Engineer: The target is a bacterial DUF503 domain-containing protein: MKSRTKIGLLRVYFHIDEAQSLKQKRQVMRSIKDRLSNQFNVAVAEIGSNDLWQAGELAVVTVANEHQFVDSMLQKINNFFEEELPIRVIEGRIEIF
The starting nanobody, numbered sequentially along its chain, is: QVQLVESGGGLVQAEGSLRLSCLVSGDNVTLDRPGWYRQAPGKQREFVARINSRGVKWYADSVRGRFTISKDNSKKTLYLQMGSLQPEDTAVYYCRLTKKDDYWGQGTQVTVSS

Folding the sequences together gives this model.
Amino acid sequence: MKSRTKIGLLRVYFHIDEAQSLKQKRQVMRSIKDRLSNQFNVAVAEIGSNDLWQAGELAVVTVANEHQFVDSMLQKINNFFEEELPIRVIEGRIEIF
Amino acid sequence: QVQLVESGGGLVQAEGSLRLSCLVSGDNVTLDRPGWYRQAPGKQREFVARINSRGVKWYADSVRGRFTISKDNSKKTLYLQMGSLQPEDTAVYYCRLTKKDDYWGQGTQVTVSS
């Protein structure tokens, strides 16, 4: 019997145009991670650009029992990054395992 | 009603290139977050690329760096420039528009021979 586990990974590179310090960036990143975790059933981690105060990189992971459910969730998270967060998305990458 | 028509598929050798087009027609239609999916025989349909109204692009990791999505709002046309094609890219490619209703084209076959 094949596993009914599908894992979605979204990796997003974005700019935080209003950030003027690493402190301001950390506040924005914390807020983004909290909002994602409150809105979606996901795990979120910072994956790069730690030294840059106007850039951020996040990995977002979710799981479901069917590919179409994972794809739907990742598209909703995509929309959330583009429309609800105080950032400018530069690039996004999607994988479903 | 909305209609999506893909074109530009065909047979191509590995490392080759193709450009797919998707013409969108219908009343009150706009190219808001259009995208491409593909389906290989015996596999689930998978996401390839998406572009939003501001031109921000999203890619499946398997095609990132090789494929480029773009659109022309005045021609209501979505494009997929496919480079460095490999046999694993063989699939029927579909364009998709997900406004209030979920619209799909009928697909165009891309076959990459080794």
């Amino acid at each position: 019997m094949k596993s009914r586990t599908k894992i979605g990974l979204l990796r997003v590179y974005f700019h935080i145009d209003e950030a003027q310090s690493l402190k301001q960036k950390r506040q924005v990143m914390r807020s983004i991670k909290d909002r994602l975790s409150n809105q979606f059933n996901v795990a979120v981690a910072e994956i790069g650009s730690n030294d840059l105060w106007q850039a951020g990189e996040l990995a977002v992971v979710t799981v479901a029992n069917e590919h179409q459910f994972v794809d739907s969730m990742l598209q909703k998270i995509n929309n959330f990054f583009e429309e609800e967060l105080p950032i400018r998305v530069i690039e996004g990458r999607i994988e479903i395992f | 009603q909305v209609q999506l028509v893909e074109s530009g598929g065909g047979l191509v050798q590995a490392e080759g290139s193709l450009r797919l087009s998707c013409l969108v027609s219908g009343d009150n239609v706009t190219l808001d977050r259009p995208g491409w999916y593909r389906q290989a025989p015996g596999k689930q349909r998978e996401f390839v690329a998406r572009i939003n109204s501001r031109g921000v692009k999203w890619y499946a990791d398997s095609v990132r760096g090789r494929f480029t999505i773009s659109k022309d709002n005045s021609k209501k046309t979505l494009y997929l420039q496919m480079g460095s094609l490999q046999p694993e890219d063989t699939a029927v490619y579909y364009c998709r528009l997900t406004k209030k209703d979920d619209y799909w084209g009928q697909g165009t076959q891309v076959t990459v021979s080794s």

Analyst: All structures and outcomes here come from computational prediction, so real binding may differ.

Engineer: Is S53A predicted to be good or bad for binding?

Analyst: Good, so it becomes the parent. Neither serine nor alanine at this CDR2 position touches the target steadily. The binder's Asp61 gains a salt bridge to target Arg93, but any link to the replacement is indirect.

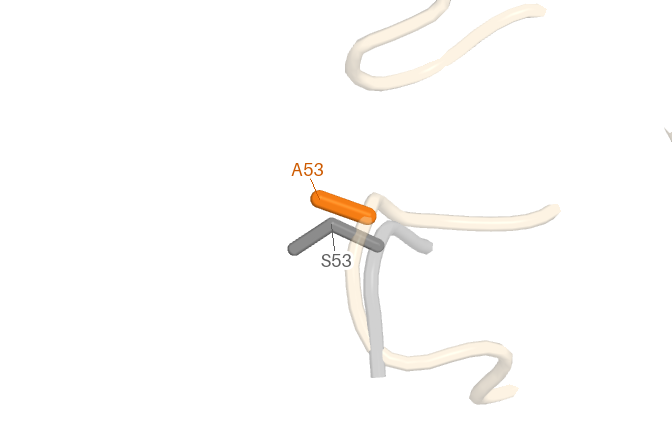
Position 53 in S53A, with no target residue near enough to draw; close-ups show old side chains gray, new ones orange and target residues blue. In every panel, a dashed line is a polar contact in that particular model; the text follows the consensus of the predictions, so the two can differ.

Engineer: What would you expect R50I+V56S+Y59F to do to binding strength?

Analyst: Probably weaken it, so the parent stays. In CDR2, Arg50 hydrogen-bonds to target Gln75 and Asn79 and pairs with Glu82, whereas isoleucine only grazes the surface. The binder's Ser56 adds a hydrogen bond to target Glu82, and its Phe59 retains backbone pairing, but its Arg33 loses its salt bridges. Losing Arg50's polar reach is a plausible cause, though untested alone.

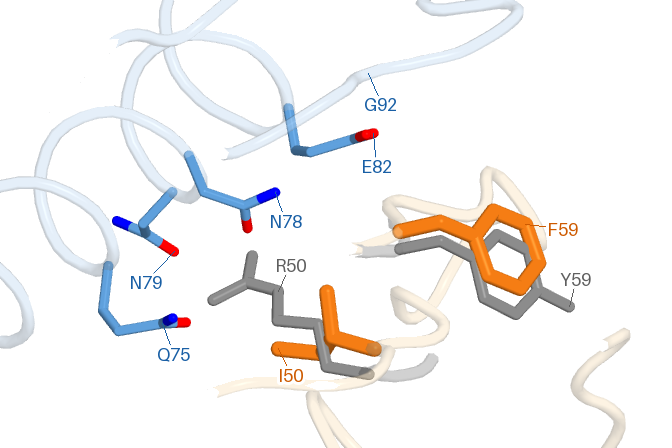
R50I and Y59F with target Gln75, Asn78, Asn79, Glu82 and Gly92.

Engineer: Should R33Q+V56I be considered a gain-of-binding mutant?

Analyst: No, it is predicted to lose heavily, with no reliable complex. In the parent, CDR1's Arg33 hydrogen-bonds to target Asn79 and forms salt bridges with Glu82 and Glu83. Glutamine cannot supply that charge, although enlarging the binder's Val56 against target Val89 could also contribute.

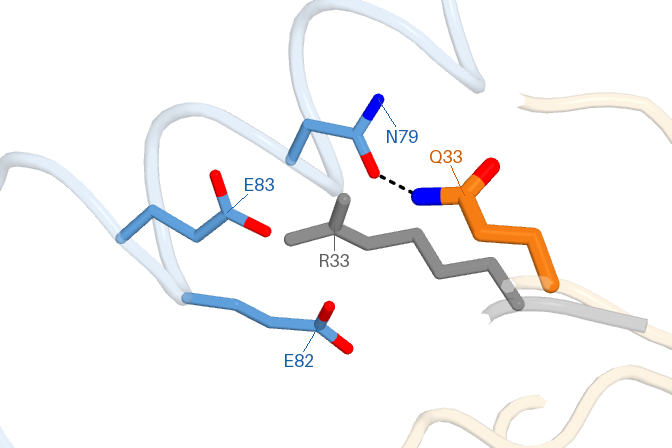
R33Q beside target Asn79, Glu82 and Glu83.

Engineer: Is R33Y alone good or bad in the prediction?

Analyst: Very bad, and the binder's placement becomes uncertain. This replacement is enough by itself, suggesting that a neutral aromatic ring cannot stand in for a flexible cation beside the target's glutamates.

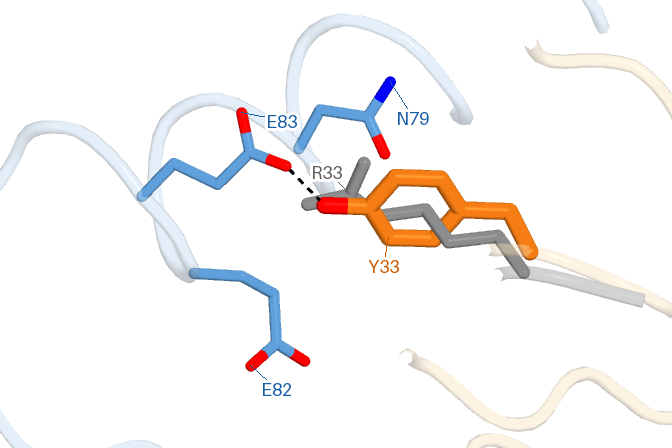
R33Y beside target Asn79, Glu82 and Glu83.

Engineer: What do you expect from R33E+R54Q+V56I?

Analyst: Probably much weaker binding, with no dependable arrangement. The binder's Glu33 would face target Glu82 and Glu83, inviting repulsion. The mutant also replaces CDR2's Arg54, which hydrogen-bonds to the backbone of target Glu82, and Val56, so the blame cannot be divided.

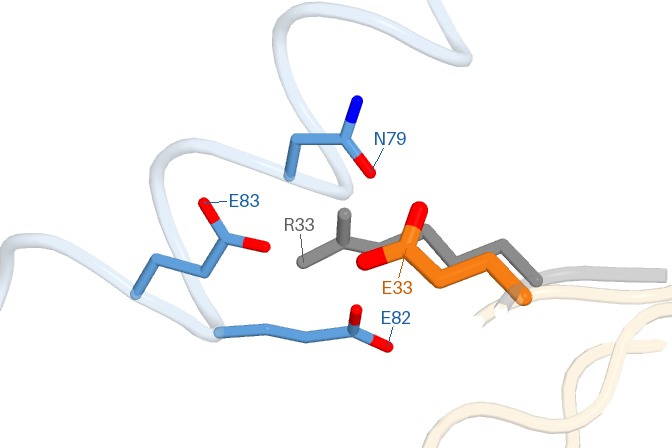
R33E beside target Asn79, Glu82 and Glu83.

Engineer: Does W58H gain binding?

Analyst: No, the predicted loss is large, and no convincing complex forms. CDR2's Trp58 lies between helix and strand, touching target Leu10, Val12, Asn78, Val89 and Gly92 and hydrogen-bonding to Glu82. Histidine is probably too polar for this partly greasy patch.

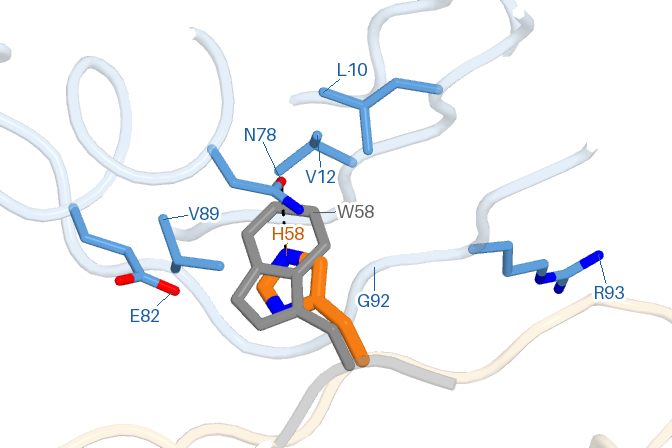
W58H among target Leu10, Val12, Asn78, Glu82, Val89 and Gly92.

Engineer: Good or bad for predicted binding: R50Y+R96P?

Analyst: Very bad, with no trustworthy placement. The binder gives up Arg50's polar network and the salt bridge from CDR3's Arg96 to target Asp71. Proline may also distort the base of that loop, and either replacement could be responsible.

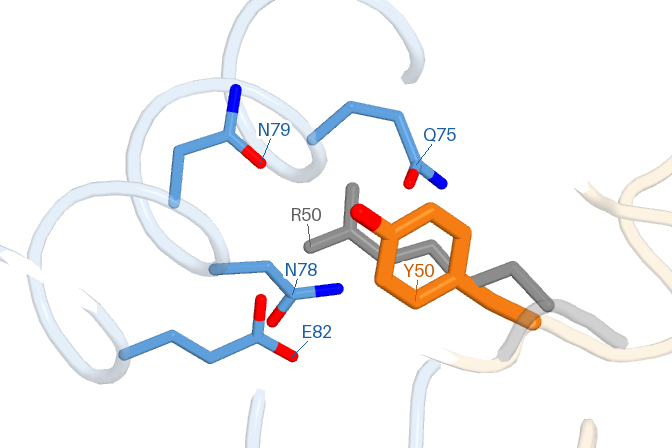
R50Y, overlaid on the parent's pose, with target Gln75, Asn78, Asn79 and Glu82.

Engineer: How would you expect R33K+V56S to affect binding?

Analyst: Probably strengthen it, and this becomes the parent. The binder's Lys33 keeps the salt bridge to target Glu83, though not to Glu82. Its Ser56 still touches target Val89 and adds a hydrogen bond to Glu82, while its Asn52 gains one to target Asn78. Retaining the positive charge likely helps, but neither replacement earns the credit alone.

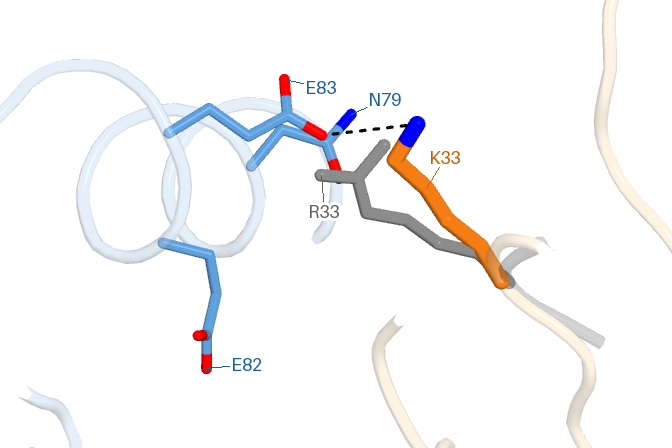
R33K beside target Asn79, Glu82 and Glu83.

Engineer: Is N52L a gain-of-binding mutant?

Analyst: No, it is predicted to lose binding, so the parent stands. CDR2's Asn52 hydrogen-bonds to target Asn78 and Glu82. Leucine touches both but cannot make those bonds, which suggests that shape alone is insufficient here.

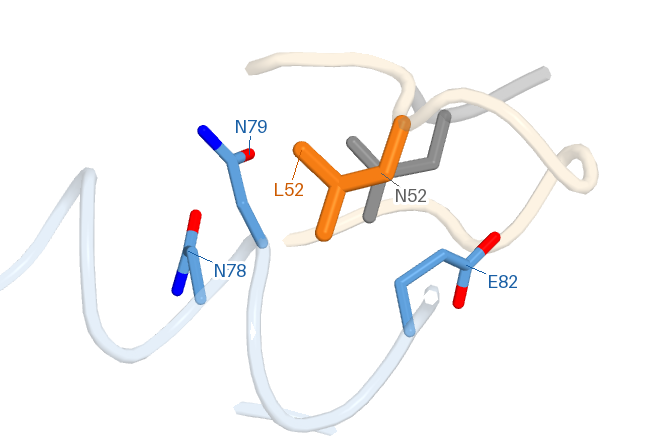
N52L beside target Asn78, Asn79 and Glu82.

Engineer: Is K33R+W58L predicted to be good or bad?

Analyst: Good, and both carry forward. The binder's restored Arg33 regains its bonds to target Asn79 and Glu82. Its Leu58 gives up tryptophan's hydrogen bonds and reach toward target Leu10 and Val12, resting against Asn78, Gly92, Arg93 and Ile94. A smaller hydrophobic residue apparently fits, though the arginine may account for the gain.

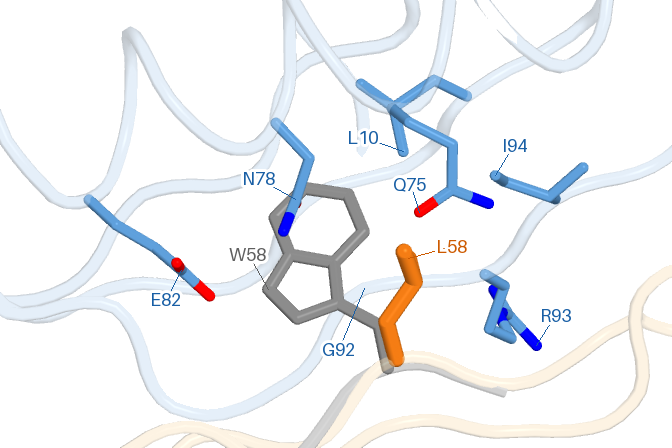
W58L among target Leu10, Asn78, Glu82, Gly92, Arg93 and Ile94.

Engineer: What should N28G+G55V+K99E do to binding strength?

Analyst: Probably increase it, making this the parent. Position 28 in CDR1 and position 99 in CDR3 have no steady target contact before or after, and CDR2's Val55 only brushes target Glu82. The binder's Asn52 regains a hydrogen bond to target Asn78 and its Ala53 meets target Glu83, while its Arg33 and Arg50 lose their salt bridges to target Glu82. These shifts do not clearly explain the gain.

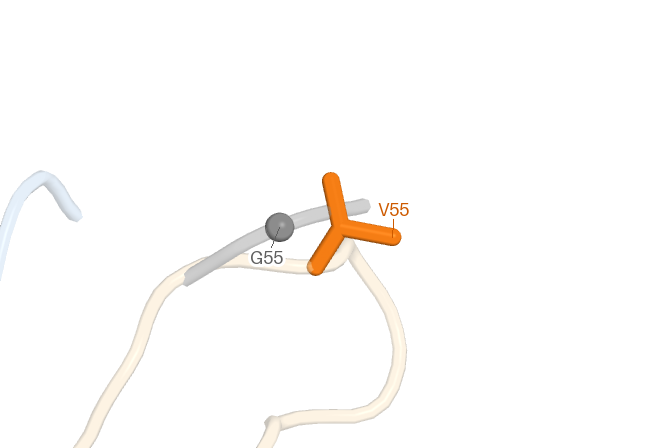
G55V, with no target residue near enough to draw.

Engineer: Does A53N+S56L count as gaining binding?

Analyst: No, the prediction is a loss, and the parent stays. The binder's Asn53 lacks alanine's contact with target Glu83. Its Leu56 touches target Glu82 and Val89 but forfeits serine's hydrogen bond, and its Asn52 and Arg54 lose theirs too. Small residues may let this loop sit closer.

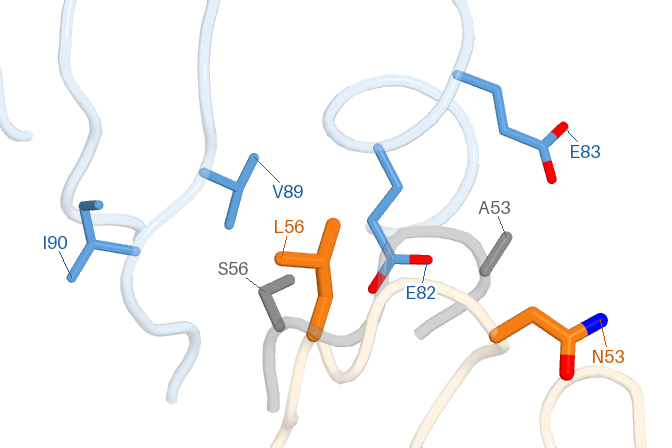
A53N and S56L with target Glu82, Glu83, Val89 and Ile90.

Engineer: Good or bad in the prediction: A53H+L58E?

Analyst: Very bad, leaving no reliable complex. The binder's Glu58 would bury a charge near target Ile94, consistent with polar histidine faring poorly there. Its His53 may also crowd target Glu83.

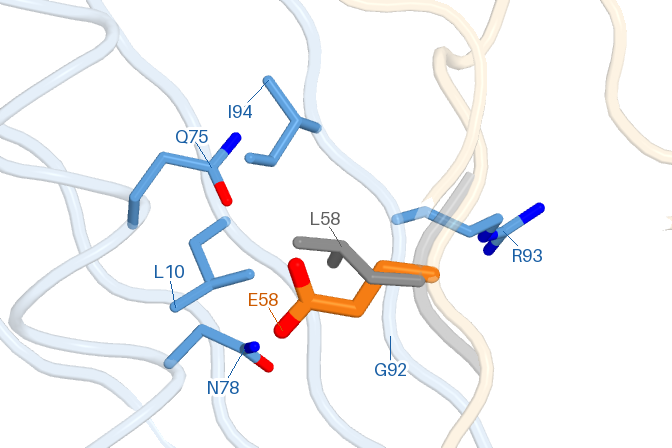
L58E, overlaid on the parent's pose, with target Leu10, Asn78, Gly92, Arg93 and Ile94.

Engineer: What effect do you expect from N52Y+S56P+Y59F?

Analyst: Probably much weaker binding, with the placement unresolved. The binder's Tyr52 replaces a compact hydrogen-bonding partner of target Asn78, while its Pro56 removes the hydroxyl that engages target Glu82 and constrains the loop. Its Phe59 kept backbone pairing earlier, so seems the less likely cause.

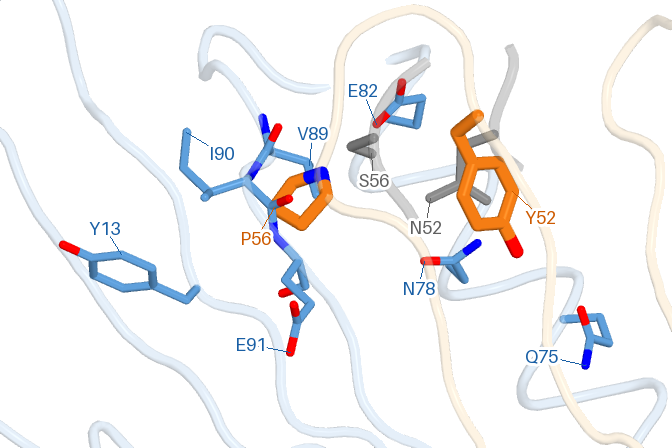
N52Y and S56P, overlaid on the parent's pose, with target Asn78, Glu82, Val89 and Ile90.

Engineer: Should R50K+S56E be considered a gain?

Analyst: No, it is predicted to lose a great deal. The binder's Lys50 preserves the hydrogen bonds to target Gln75 and Asn79. Its Glu56, however, trades a hydrogen bond to target Glu82 for a like charge nearby, making repulsion the likelier explanation.

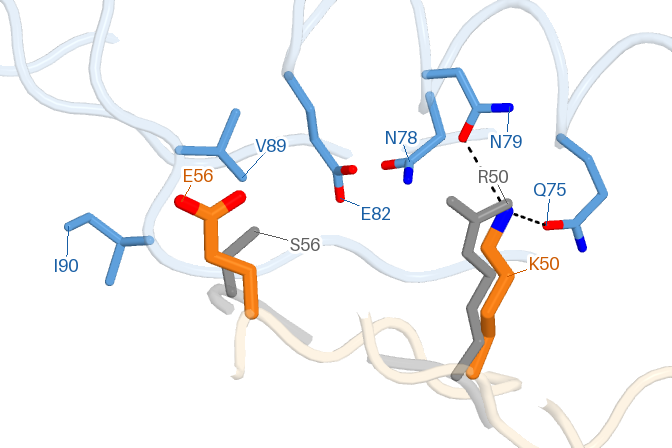
R50K and S56E with target Gln75, Asn79, Glu82, Val89 and Ile90.

Engineer: Is R33F+Y59L good or bad for predicted binding?

Analyst: Very bad, so the parent remains. The binder's Phe33 loses the salt bridge to target Glu83 and scarcely reaches the helix. Its Leu59 keeps tyrosine's contact with target Glu91 and backbone bonds to Gly92 and Ile94, pointing again to the missing charge.

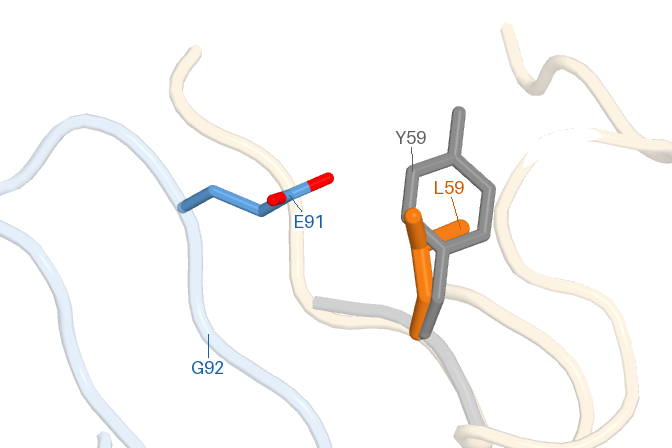
Y59L beside target Glu91 and Gly92.

Engineer: Which design comes out best overall?

Analyst: The one carrying N28G+S53A+G55V+V56S+W58L+K99E, which has a confidently modelled interface and is predicted to bind far better than the start: QVQLVESGGGLVQAEGSLRLSCLVSGDGVTLDRPGWYRQAPGKQREFVARINARVSKLYADSVRGRFTISKDNSKKTLYLQMGSLQPEDTAVYYCRLTEKDDYWGQGTQVTVSS

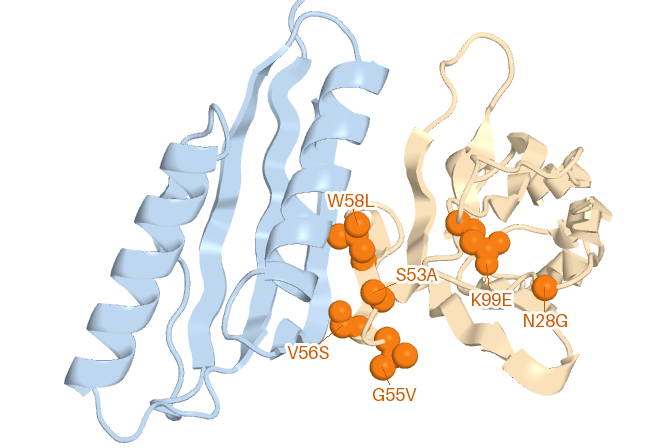
The final complex, with the target pale blue, the binder pale orange and side chains differing from the start as orange spheres.

Engineer: What does this target want from a binder?

Analyst: Along the target's helix, the predictions favor arginine or lysine at binder position 33, facing target Glu83. They also favor hydrogen-bonding side chains: binder Arg50 for target Gln75 and Asn79, binder Asn52 for target Asn78, and binder Ser56 for target Glu82. Alanine suits binder position 53, and leucine or tryptophan suits 58.

Along the target's strand, the backbones of binder Lys57 and Tyr59 pair with target Gly92, and that of Tyr59 also with Ile94. Framework contacts, never varied here, complete the modelled interface: Asp61 with target Arg11 and Arg93, Arg64 with target Glu91, Phe47 with target Ile94, and Tyr37 with target Asp71.

On the binder, the predictions argue against a neutral or acidic residue at 33 and leucine at 52, and against histidine at 58. With less certainty, since other replacements came along, they also disfavor hydrophobic residues at 50, bulky ones at 53 or 56, and glutamate at 56 or 58.